Substitutions in an antibody Fv directed at an L7Ae-like protein

The target was the ribosomal protein L7Ae-like protein from Bacillales, or possibly one domain of it.

Target sequence: MSYEKVKQAKHLSIGLKQTLKAIEQNLAQEIIIAKDADKRLTSKVIQFGAEKNLIVTYVDSMKQLGKASGIEVGAAAVAILKD

Starting Fv, numbered sequentially along its heavy (H:) and light (L:) chains: VH: QVQLQESGPGLVKPSETLSLTCTVSGGSISGSDSDWGWIRQPPGKGLEWIGSIIIARLTFYNPSLKSRVTISVDTSKNQFSLKMNSMTAADTAVYYCARYKDPDGPYSNNLLDTAIEYWGQGTLVTVSS VL: QSALTQPPSVSGAPGQRVAISCTGSSATIGDGNGVHWYQQLPRTAPKLLIYGNSKRASGVPDRFSGSQSGTSASLVITGLQPEDEADYFCQSVDTSLNQIVFGTGTKVTVL

A model of the two together, with the target as the first chain:
């Protein structure tokens, strides 16, 4: 479900720092967080998303999120960008 | 060219609070693309990371200093600051402000994994009675 | 525990090759965190030399090179010049402690 939404997205920001930047710049409409990522870091991204009232969606695996995003490494977070 | 300049007292009494300011020129510290930090170096010794501020909002501190350190931003003055309470002689050092390098790649999963691209010239802070 | 270990000093004659090791752990270099290198000339601020294990910063001569393998990294200076006499520090992240860590520093002497 959520991995397919990532695969179908027209524009993504991939990675923790890139997701934080997209949130700060008001470019994101939804953020996707991998549950197996370092929670000390993902909790900060979740907090940022909540401050901006963004949709936050969870997936199980960094490895699968990276694959769904079209990269060869795992991703702790991804932002689906506004059109 | 981004330039960084530290300012603040060169002498601090034991138990008092250090306040340093870093003034940024040739660039902006408002929270889009740049990350900032403080590093210190005791005379004749190595470098010690004090803390970072990421996206002008998220602070990270050296665990050994965390209880007495605060880093803050004043975007209207294009400055960021270091406050360190309860100074002792062991805190005598050259204090550097820094701008971290932007990521080379589109993907970053570790917020602290970066290089220090620009350093201020450093300011010596002596803690003495 | 949180420091990266470097030899205290290395030396070489002009034109020679020197190498500086930076030894970390599974929580630092071994966790895939990048290794960065700084040159510090006497009485000056450090200057970025190498970042991301092997990429040279702008203006850095190609006689400086970096590499990483396992839990260790290396800075190599070929064609050693008198102006290379300085202190050199490696830097990475300790993932377990969530902090930036520096190496103990190496003084390069040009004979």
């Amino acid at each position: 479900m959520s991995y397919e939404k990532v695969k179908q997205a027209k524009h993504l920001s991939i990675g923790l720092k890139q997701t934080l930047k997209a949130i700060e710049q008001n470019l994101a409409q939804e953020i996707i967080i991998a549950k197996d990522a370092d929670k000390r870091l993902t909790s900060k991204v979740i907090q940022f998303g909540a401050e901006k009232n963004l949709i936050v969606t969870y997936v199980d695996s960094m490895k699968q999120l990276g694959k769904a995003s079209g990269i060869e490494v795992g991703a702790a977070a991804v932002a689906i960008l506004k059109d | 060219q981004v330039q960084l300049q530290e300012s603040g007292p060169g002498l601090v009494k034991p138990s008092e609070t250090l306040s340093l300011t870093c003034t940024v020129s040739g660039g902006s510290i408002s929270g889009s693309d740049s990350d900032w930090g403080w590093i210190r170096q005791p005379p004749g010794k190595g470098l010690e990371w004090i803390g970072s501020i990421i996206i002008a909002r998220l602070t990270f501190y050296n665990p050994s200093l965390k209880s007495r350190v605060t880093i803050s931003v004043d975007t209207s003055k294009n400055q960021f600051s270091l406050k360190m309470n309860s100074m002792t002689a062991a805190d005598t050092a050259v204090y550097y402000c820094a701008r971290y390098k932007d990521p080379d790649g589109p993907y970053s999963n570790n917020l602290l994994d970066t290089a220090i691209e620009y350093w201020g010239q450093g300011t010596l802070v002596t803690v003495s009675s | 525990q949180s420091a990266l270990t470097q030899p205290p000093s290395v030396s070489g004659a002009p034109g020679q090759r020197v190498a500086i090791s930076c030894t970390g752990s599974s929580a630092t270099i071994g966790d895939g965190n990048g290794v960065h290198w700084y040159q510090q000339l006497p009485r000056t601020a450090p200057k970025l030399l190498i970042y991301g294990n092997s990429k040279r910063a702008s203006g850095v001569p190609d006689r400086f090179s970096g590499s990483q393998s396992g839990t260790s990294a290396s800075l190599v200076i070929t064609g050693l010049q008198p102006e290379d006499e300085a202190d050199y520090f490696c830097q990475s992240v300790d993932t377990s402690l969530n902090q930036i860590v520096f190496g103990t520093g190496t003084k390069v002497t040009v004979l």

All structures and changes in binding were computed, and none was checked by experiment.

According to the structural model, the first variant, H:Y107K/L:S96D, left binding essentially unaffected. In CDR-H3, H:Tyr107 had rested against the target's Ile14 and Ile71, whereas lysine lay against Val73. (Target residues carry no prefix.) In CDR-L3, aspartate kept the backbone hydrogen bond from L:Ser96 to Arg40, as might be expected of a bond that needs no particular side chain. The starting design remained the baseline.

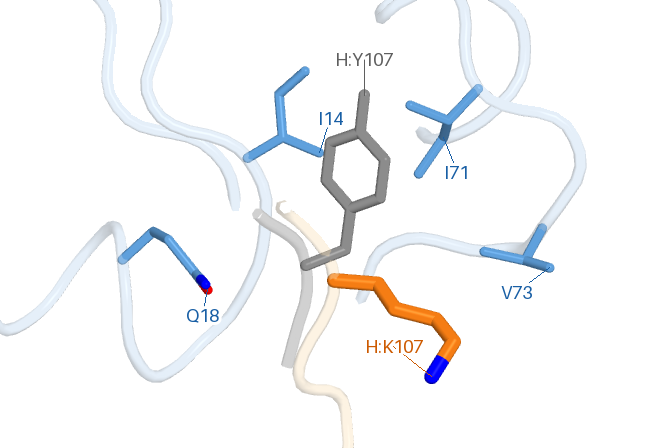
H:Y107K near Ile14, Ile71 and Val73, with the old side chain in gray, the new one in orange and target residues in blue. In every panel, a dashed line is a polar contact in that particular model; a bond that most other predictions lack is treated as absent in the text.

Relative to the baseline, H:R57G/H:Y107Q/H:N110F/L:S96G was predicted to bind far worse, and it was dropped. No reliable pose emerged, so its contacts were unknown. Glycine removed the CDR-H2 arginine that had formed salt bridges with Glu24 and Glu51 and leaned on Phe48. That loss was a plausible cause, but so were the other substitutions.

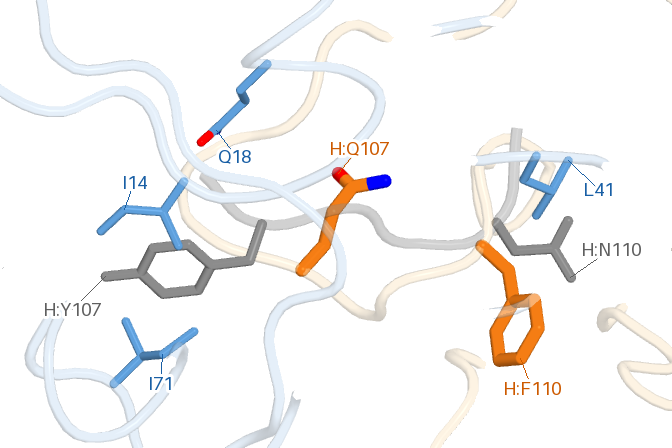
H:Y107Q and H:N110F, with Ile14, Gln18, Leu41 and Ile71.

Predicted binding after H:P106A remained comparable. This CDR-H3 position hydrogen-bonded to Gln18 through its backbone with either residue, so the proline ring seemed dispensable here. The baseline stood.

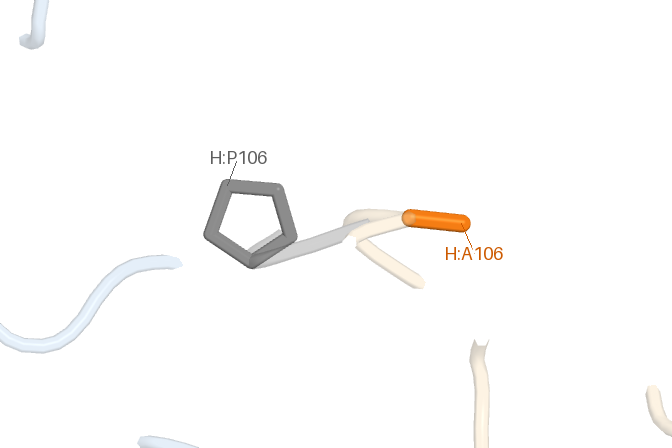
H:P106A, with the old binder laid onto the new pose and no target residue close enough to draw.

In the model, L:N98L increased binding. Asparagine at this CDR-L3 position had contacted Arg40, and leucine reached Leu41 as well. A nonpolar side chain probably suited a surface formed by a leucine and the aliphatic stem of an arginine. H:Ile55 also gained contacts with Lys17 and Lys21. This variant became the baseline.

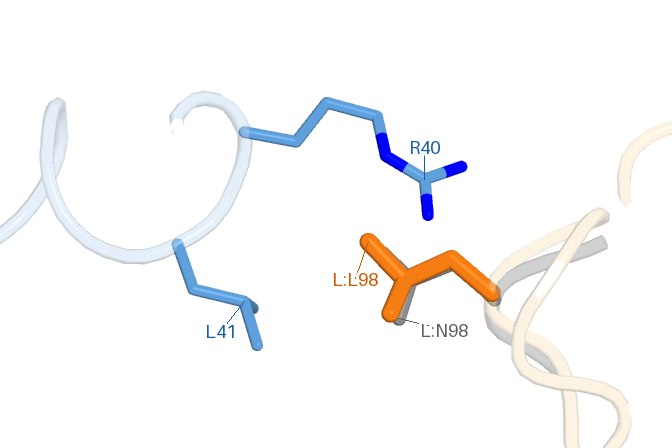
L:N98L beside Arg40 and Leu41.

Against that baseline, H:S34Y/H:E117D was expected to bind worse and was set aside. Neither original residue had touched the target consistently. Tyrosine in CDR-H1 gained a backbone hydrogen bond to Lys21, while H:Asp117 in CDR-H3 made no stable contact. These contacts did not explain the decline.

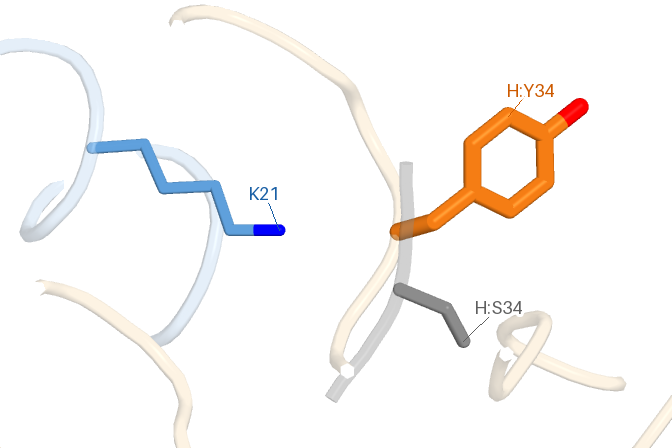
H:S34Y near Lys21.

Computed binding after L:L98D deteriorated, and leucine was kept. Aspartate formed a salt bridge with Arg40 but gave up the packing against Arg40 and Leu41. H:Phe60 also lost Leu41, H:Ile55 lost Lys17 and H:Asn109 lost Met62, although CDR-H3 gained contacts with Ile14 and Val73. An exposed salt bridge competes with water, and this one apparently could not replace the nonpolar contact.

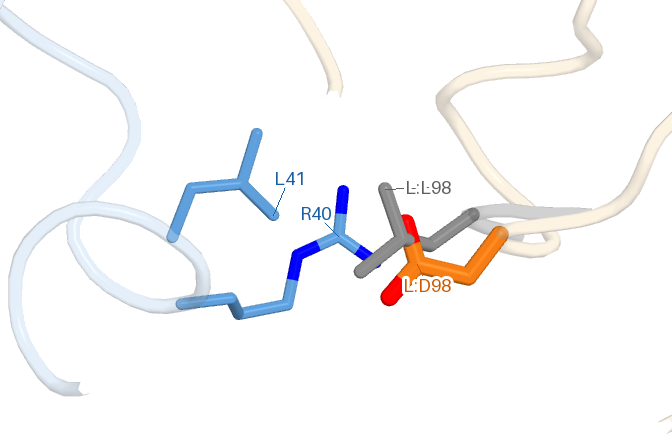
L:L98D beside Arg40 and Leu41.

According to the model, H:S32L/H:S34Y increased binding, and it became the baseline. H:Ser32 had offered a backbone hydrogen bond to Lys21, whereas leucine lay along the target helix against Lys21, Glu24 and Gln25. H:Tyr34 only grazed Lys17. Between them, H:Asp33 gained a backbone hydrogen bond to Lys17 and a salt bridge with Lys21. Long polar side chains have nonpolar stems that a leucine can cover, which may have helped, but neither substitution was tested alone.

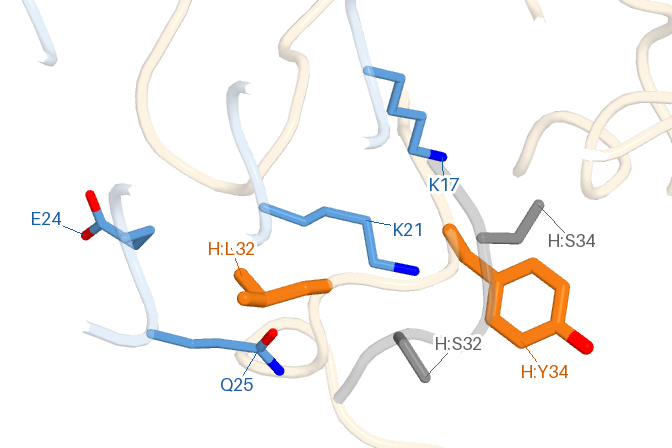
H:S32L and H:S34Y, with Lys17, Lys21, Glu24 and Gln25.

Compared with the new baseline, H:D102E/L:T95S was predicted to bind about the same and was not adopted. H:Asp102 in CDR-H3 had only brushed Lys17, and glutamate found no lasting partner. Serine in CDR-L3 preserved the backbone hydrogen bond to Arg40, so little had changed at the interface.

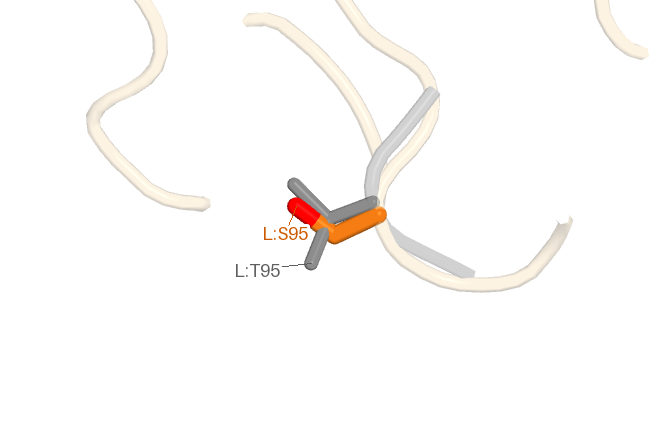
L:T95S, with no target residue close enough to draw.

Modelled binding after H:I55V remained comparable. Isoleucine in CDR-H2 had contacted Lys17 and Leu20, while valine contacted Lys17 and Phe48. Either branched, nonpolar residue seemed to fit this patch, and isoleucine stayed.

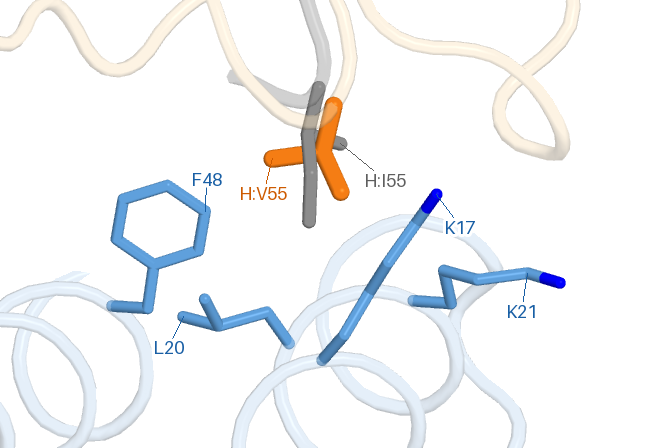
H:I55V among Lys17, Leu20, Lys21 and Phe48.

The structural model indicated that H:L111N decreased binding. Leucine in CDR-H3 had nestled among Leu16, Lys17, Leu20 and Leu41. Asparagine lost Leu41 and hardly reached the other three. Although similar in size, it is polar, and an amide was probably a poor match for a site lined with leucines. The substitution was discarded.

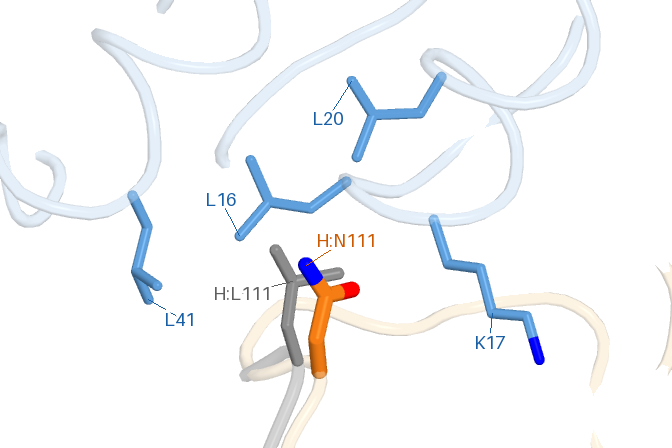
H:L111N among Leu16, Lys17, Leu20 and Leu41.

Relative to the baseline, H:E117D alone was expected to bind about the same and was not kept. Neither acid engaged the target consistently. Elsewhere, H:Asp33 lost its bonds to Lys17 and Lys21, while H:Leu32 gained a backbone hydrogen bond to Lys21 and H:Asp102 settled against Lys17. These shifts may have offset one another.

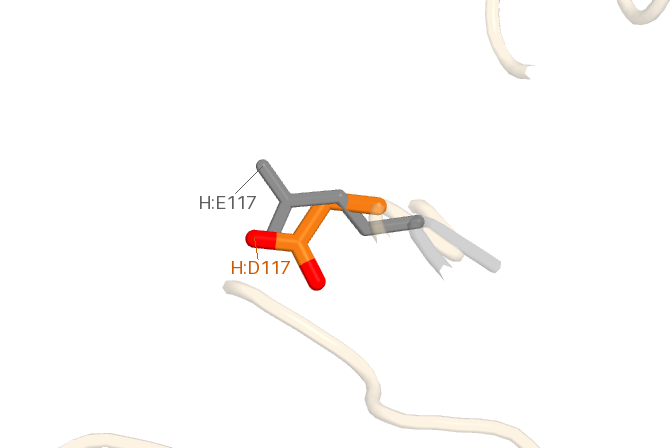
H:E117D, with no target residue close enough to draw.

Predicted binding after H:I29V/H:D102E/H:G105P/H:E117D improved, and all four substitutions entered the baseline. This time H:Glu102 formed a salt bridge with Lys21. Proline gave up the slight contact of H:Gly105 with Gln18, and neighboring H:Pro106 exchanged its hydrogen bond to Gln18 for packing. Positions H:29 and H:117 had no persistent target contact before or after. Proline may have restrained the loop and helped position the glutamate, which had formed no such bridge earlier, but the gain could be credited only to the set.

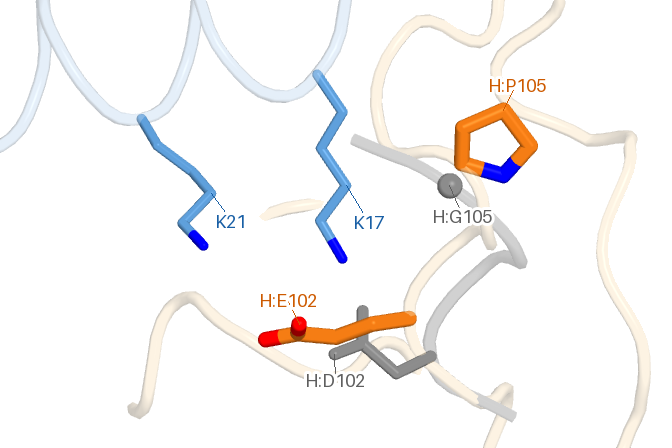
H:D102E and H:G105P, with Lys17 and Lys21.

In the model, H:L32I/H:D33G decreased binding and was not retained. Isoleucine kept the contact with Gln25 but lost Lys21. Glycine lacked both the salt bridge to Lys21 and the backbone hydrogen bond to Lys17 that H:Asp33 had made. Both substitutions loosened the hold of CDR-H1 on Lys21, a likely reason for the decline, though their shares could not be separated.

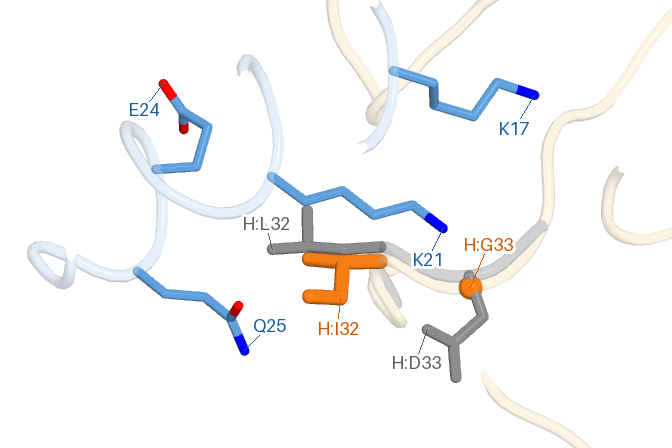
H:L32I and H:D33G, with Lys17, Lys21, Glu24 and Gln25.

Against the baseline, H:L32W/H:I55Q/H:R57V/H:N109Y was predicted to bind far worse and was abandoned. The model could not place it with confidence. All four original residues had contacted the target. H:Asn109 in CDR-H3 had fitted against Met62, Ala75 and Ala76 and hydrogen-bonded to the backbone of Gly74 and Ala76, an arrangement a bulky tyrosine would be unlikely to reproduce. The salt bridges of H:Arg57 were also removed again, so no single cause could be named.

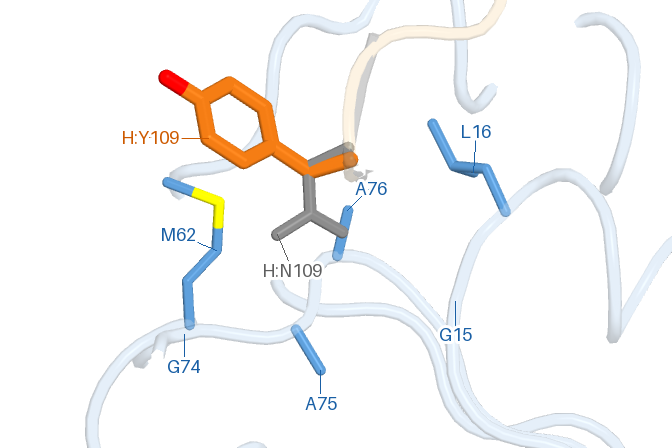
H:N109Y, with Leu16, Met62, Gly74, Ala75 and Ala76.

Computed binding after L:T95S alone remained comparable, and the baseline was unchanged. The backbone hydrogen bond to Arg40 persisted, suggesting that the methyl group of threonine contributed little.

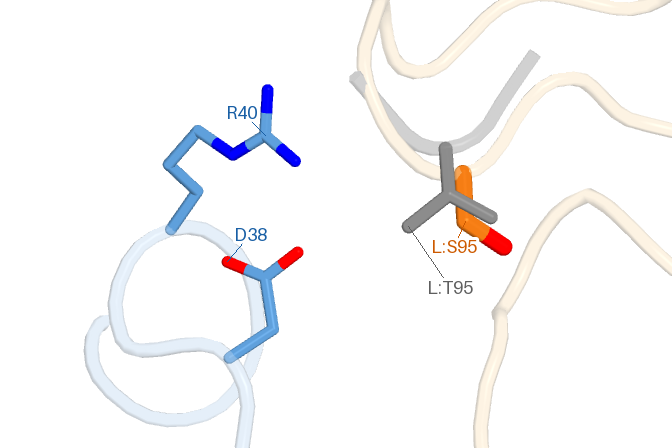
L:T95S near Asp38 and Arg40.

According to the structural model, H:D35Y decreased binding. This CDR-H1 aspartate had formed a salt bridge with Lys17, whereas tyrosine merely lay against the lysine. H:Ile55 lost Lys17 and H:Leu58 lost Phe48, although H:Leu32 gained Glu24. A compact acid seemed to suit this site better than a large ring, and aspartate was kept.

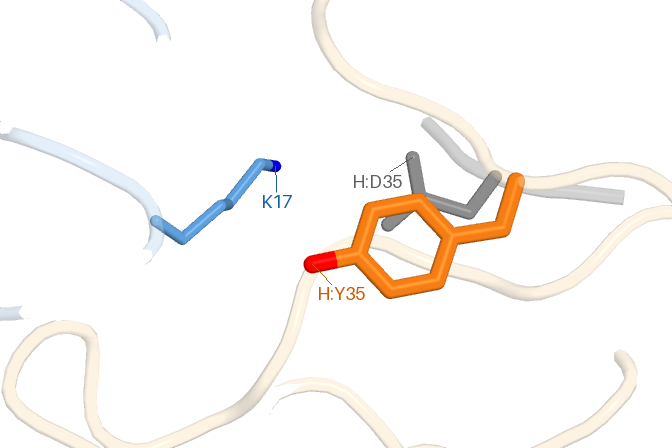
H:D35Y beside Lys17.

Relative to the baseline, H:D33Y/H:L111M/L:S96G/L:L98M was expected to bind far worse and was dropped. H:Tyr33 scarcely reached Lys21 and lost the aspartate's bonds to both lysines, while H:Glu102 also lost its salt bridge. H:Met111 held Leu16 and Leu20 but no longer Lys17 or Leu41. Both light-chain positions kept their contacts. The damage therefore appeared to lie mainly on the heavy-chain side, though no substitution was isolated.

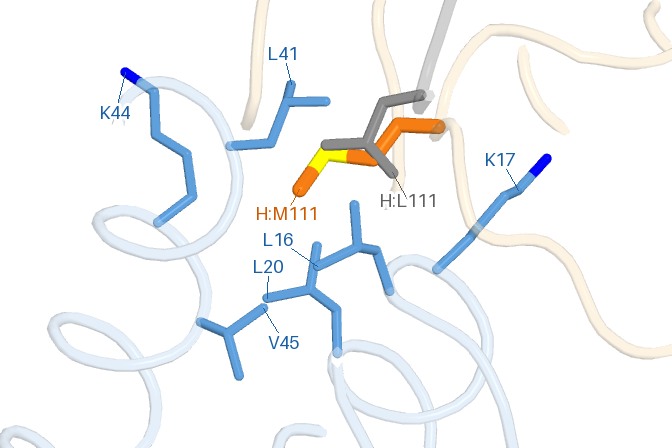
H:L111M, with Leu16, Lys17, Leu20 and Leu41.

Predicted binding after H:L32F/H:R57K/H:Y107W/L:L98S deteriorated, so the baseline stayed. H:Phe32 kept Lys21 and Gln25 and added Glu24, H:Lys57 preserved both salt bridges, and H:Trp107 kept Ile14 and Ile71 but lost Val73. L:Ser98 hydrogen-bonded to Arg40 in place of packing against Arg40 and Leu41. H:Leu111 also lost Leu41, and H:Leu58 lost Phe48. Poorer coverage of Leu41 would fit the earlier results, but remained only one possible cause.

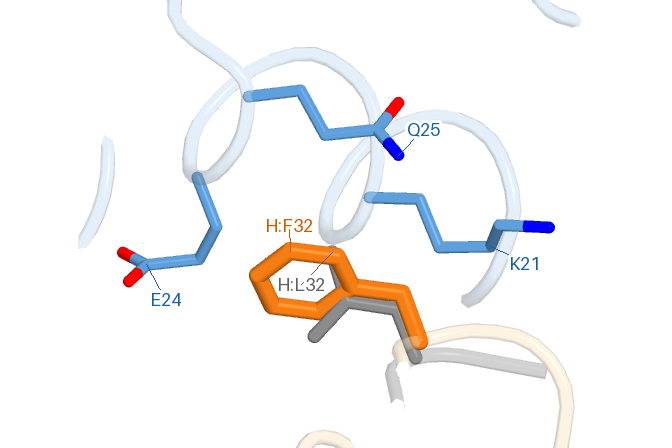
H:L32F beside Lys21, Glu24 and Gln25.

The best design overall carried H:I29V/H:S32L/H:S34Y/H:D102E/H:G105P/H:E117D/L:N98L. It was predicted to bind far better than the starting Fv, with a confidently modelled interface.

Final sequence: VH: QVQLQESGPGLVKPSETLSLTCTVSGGSVSGLDYDWGWIRQPPGKGLEWIGSIIIARLTFYNPSLKSRVTISVDTSKNQFSLKMNSMTAADTAVYYCARYKEPDPPYSNNLLDTAIDYWGQGTLVTVSS VL: QSALTQPPSVSGAPGQRVAISCTGSSATIGDGNGVHWYQQLPRTAPKLLIYGNSKRASGVPDRFSGSQSGTSASLVITGLQPEDEADYFCQSVDTSLLQIVFGTGTKVTVL

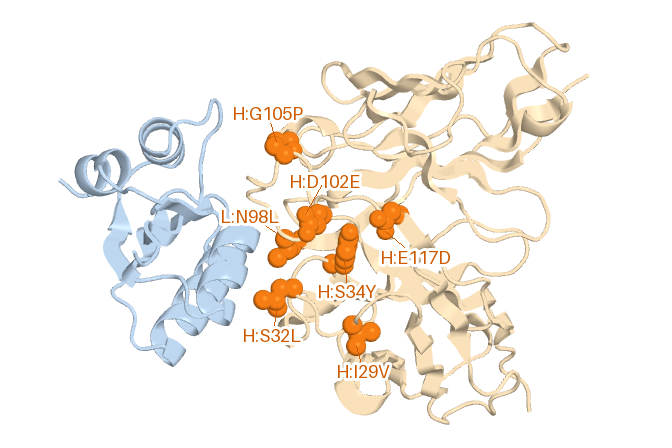
The final complex, with the target in pale blue, the binder in pale orange and the side chains that differ from the start as orange spheres.

Taken together, the predictions favored nonpolar side chains over the target's Leu16, Leu20 and Leu41. Single substitutions supported leucine at both H:111 and L:98. H:Ile55, H:Leu58 and H:Phe60 extended this surface toward Phe48, and valine served about equally at H:55. The favored design also laid H:Leu32 against Lys21 and Gln25.

Around this core, the predictions favored acids facing Lys17 and Lys21, most clearly H:Asp35, with H:Asp33 and H:Glu102 supported only by combined variants. A positive residue at H:57 paired with Glu24 and Glu51, and H:Asn109 matched the backbone at Gly74 and Ala76, though neither was tested alone. H:Ser108 added a main-chain hydrogen bond to Leu16. Positions H:106, L:95 and L:96, which bonded through their backbones when varied, tolerated some change, as did H:107.

The changes to avoid, by these predictions, were polar residues at H:111 or L:98, even when they offered Arg40 a salt bridge, tyrosine in place of H:Asp35, and replacing several established contact residues at once.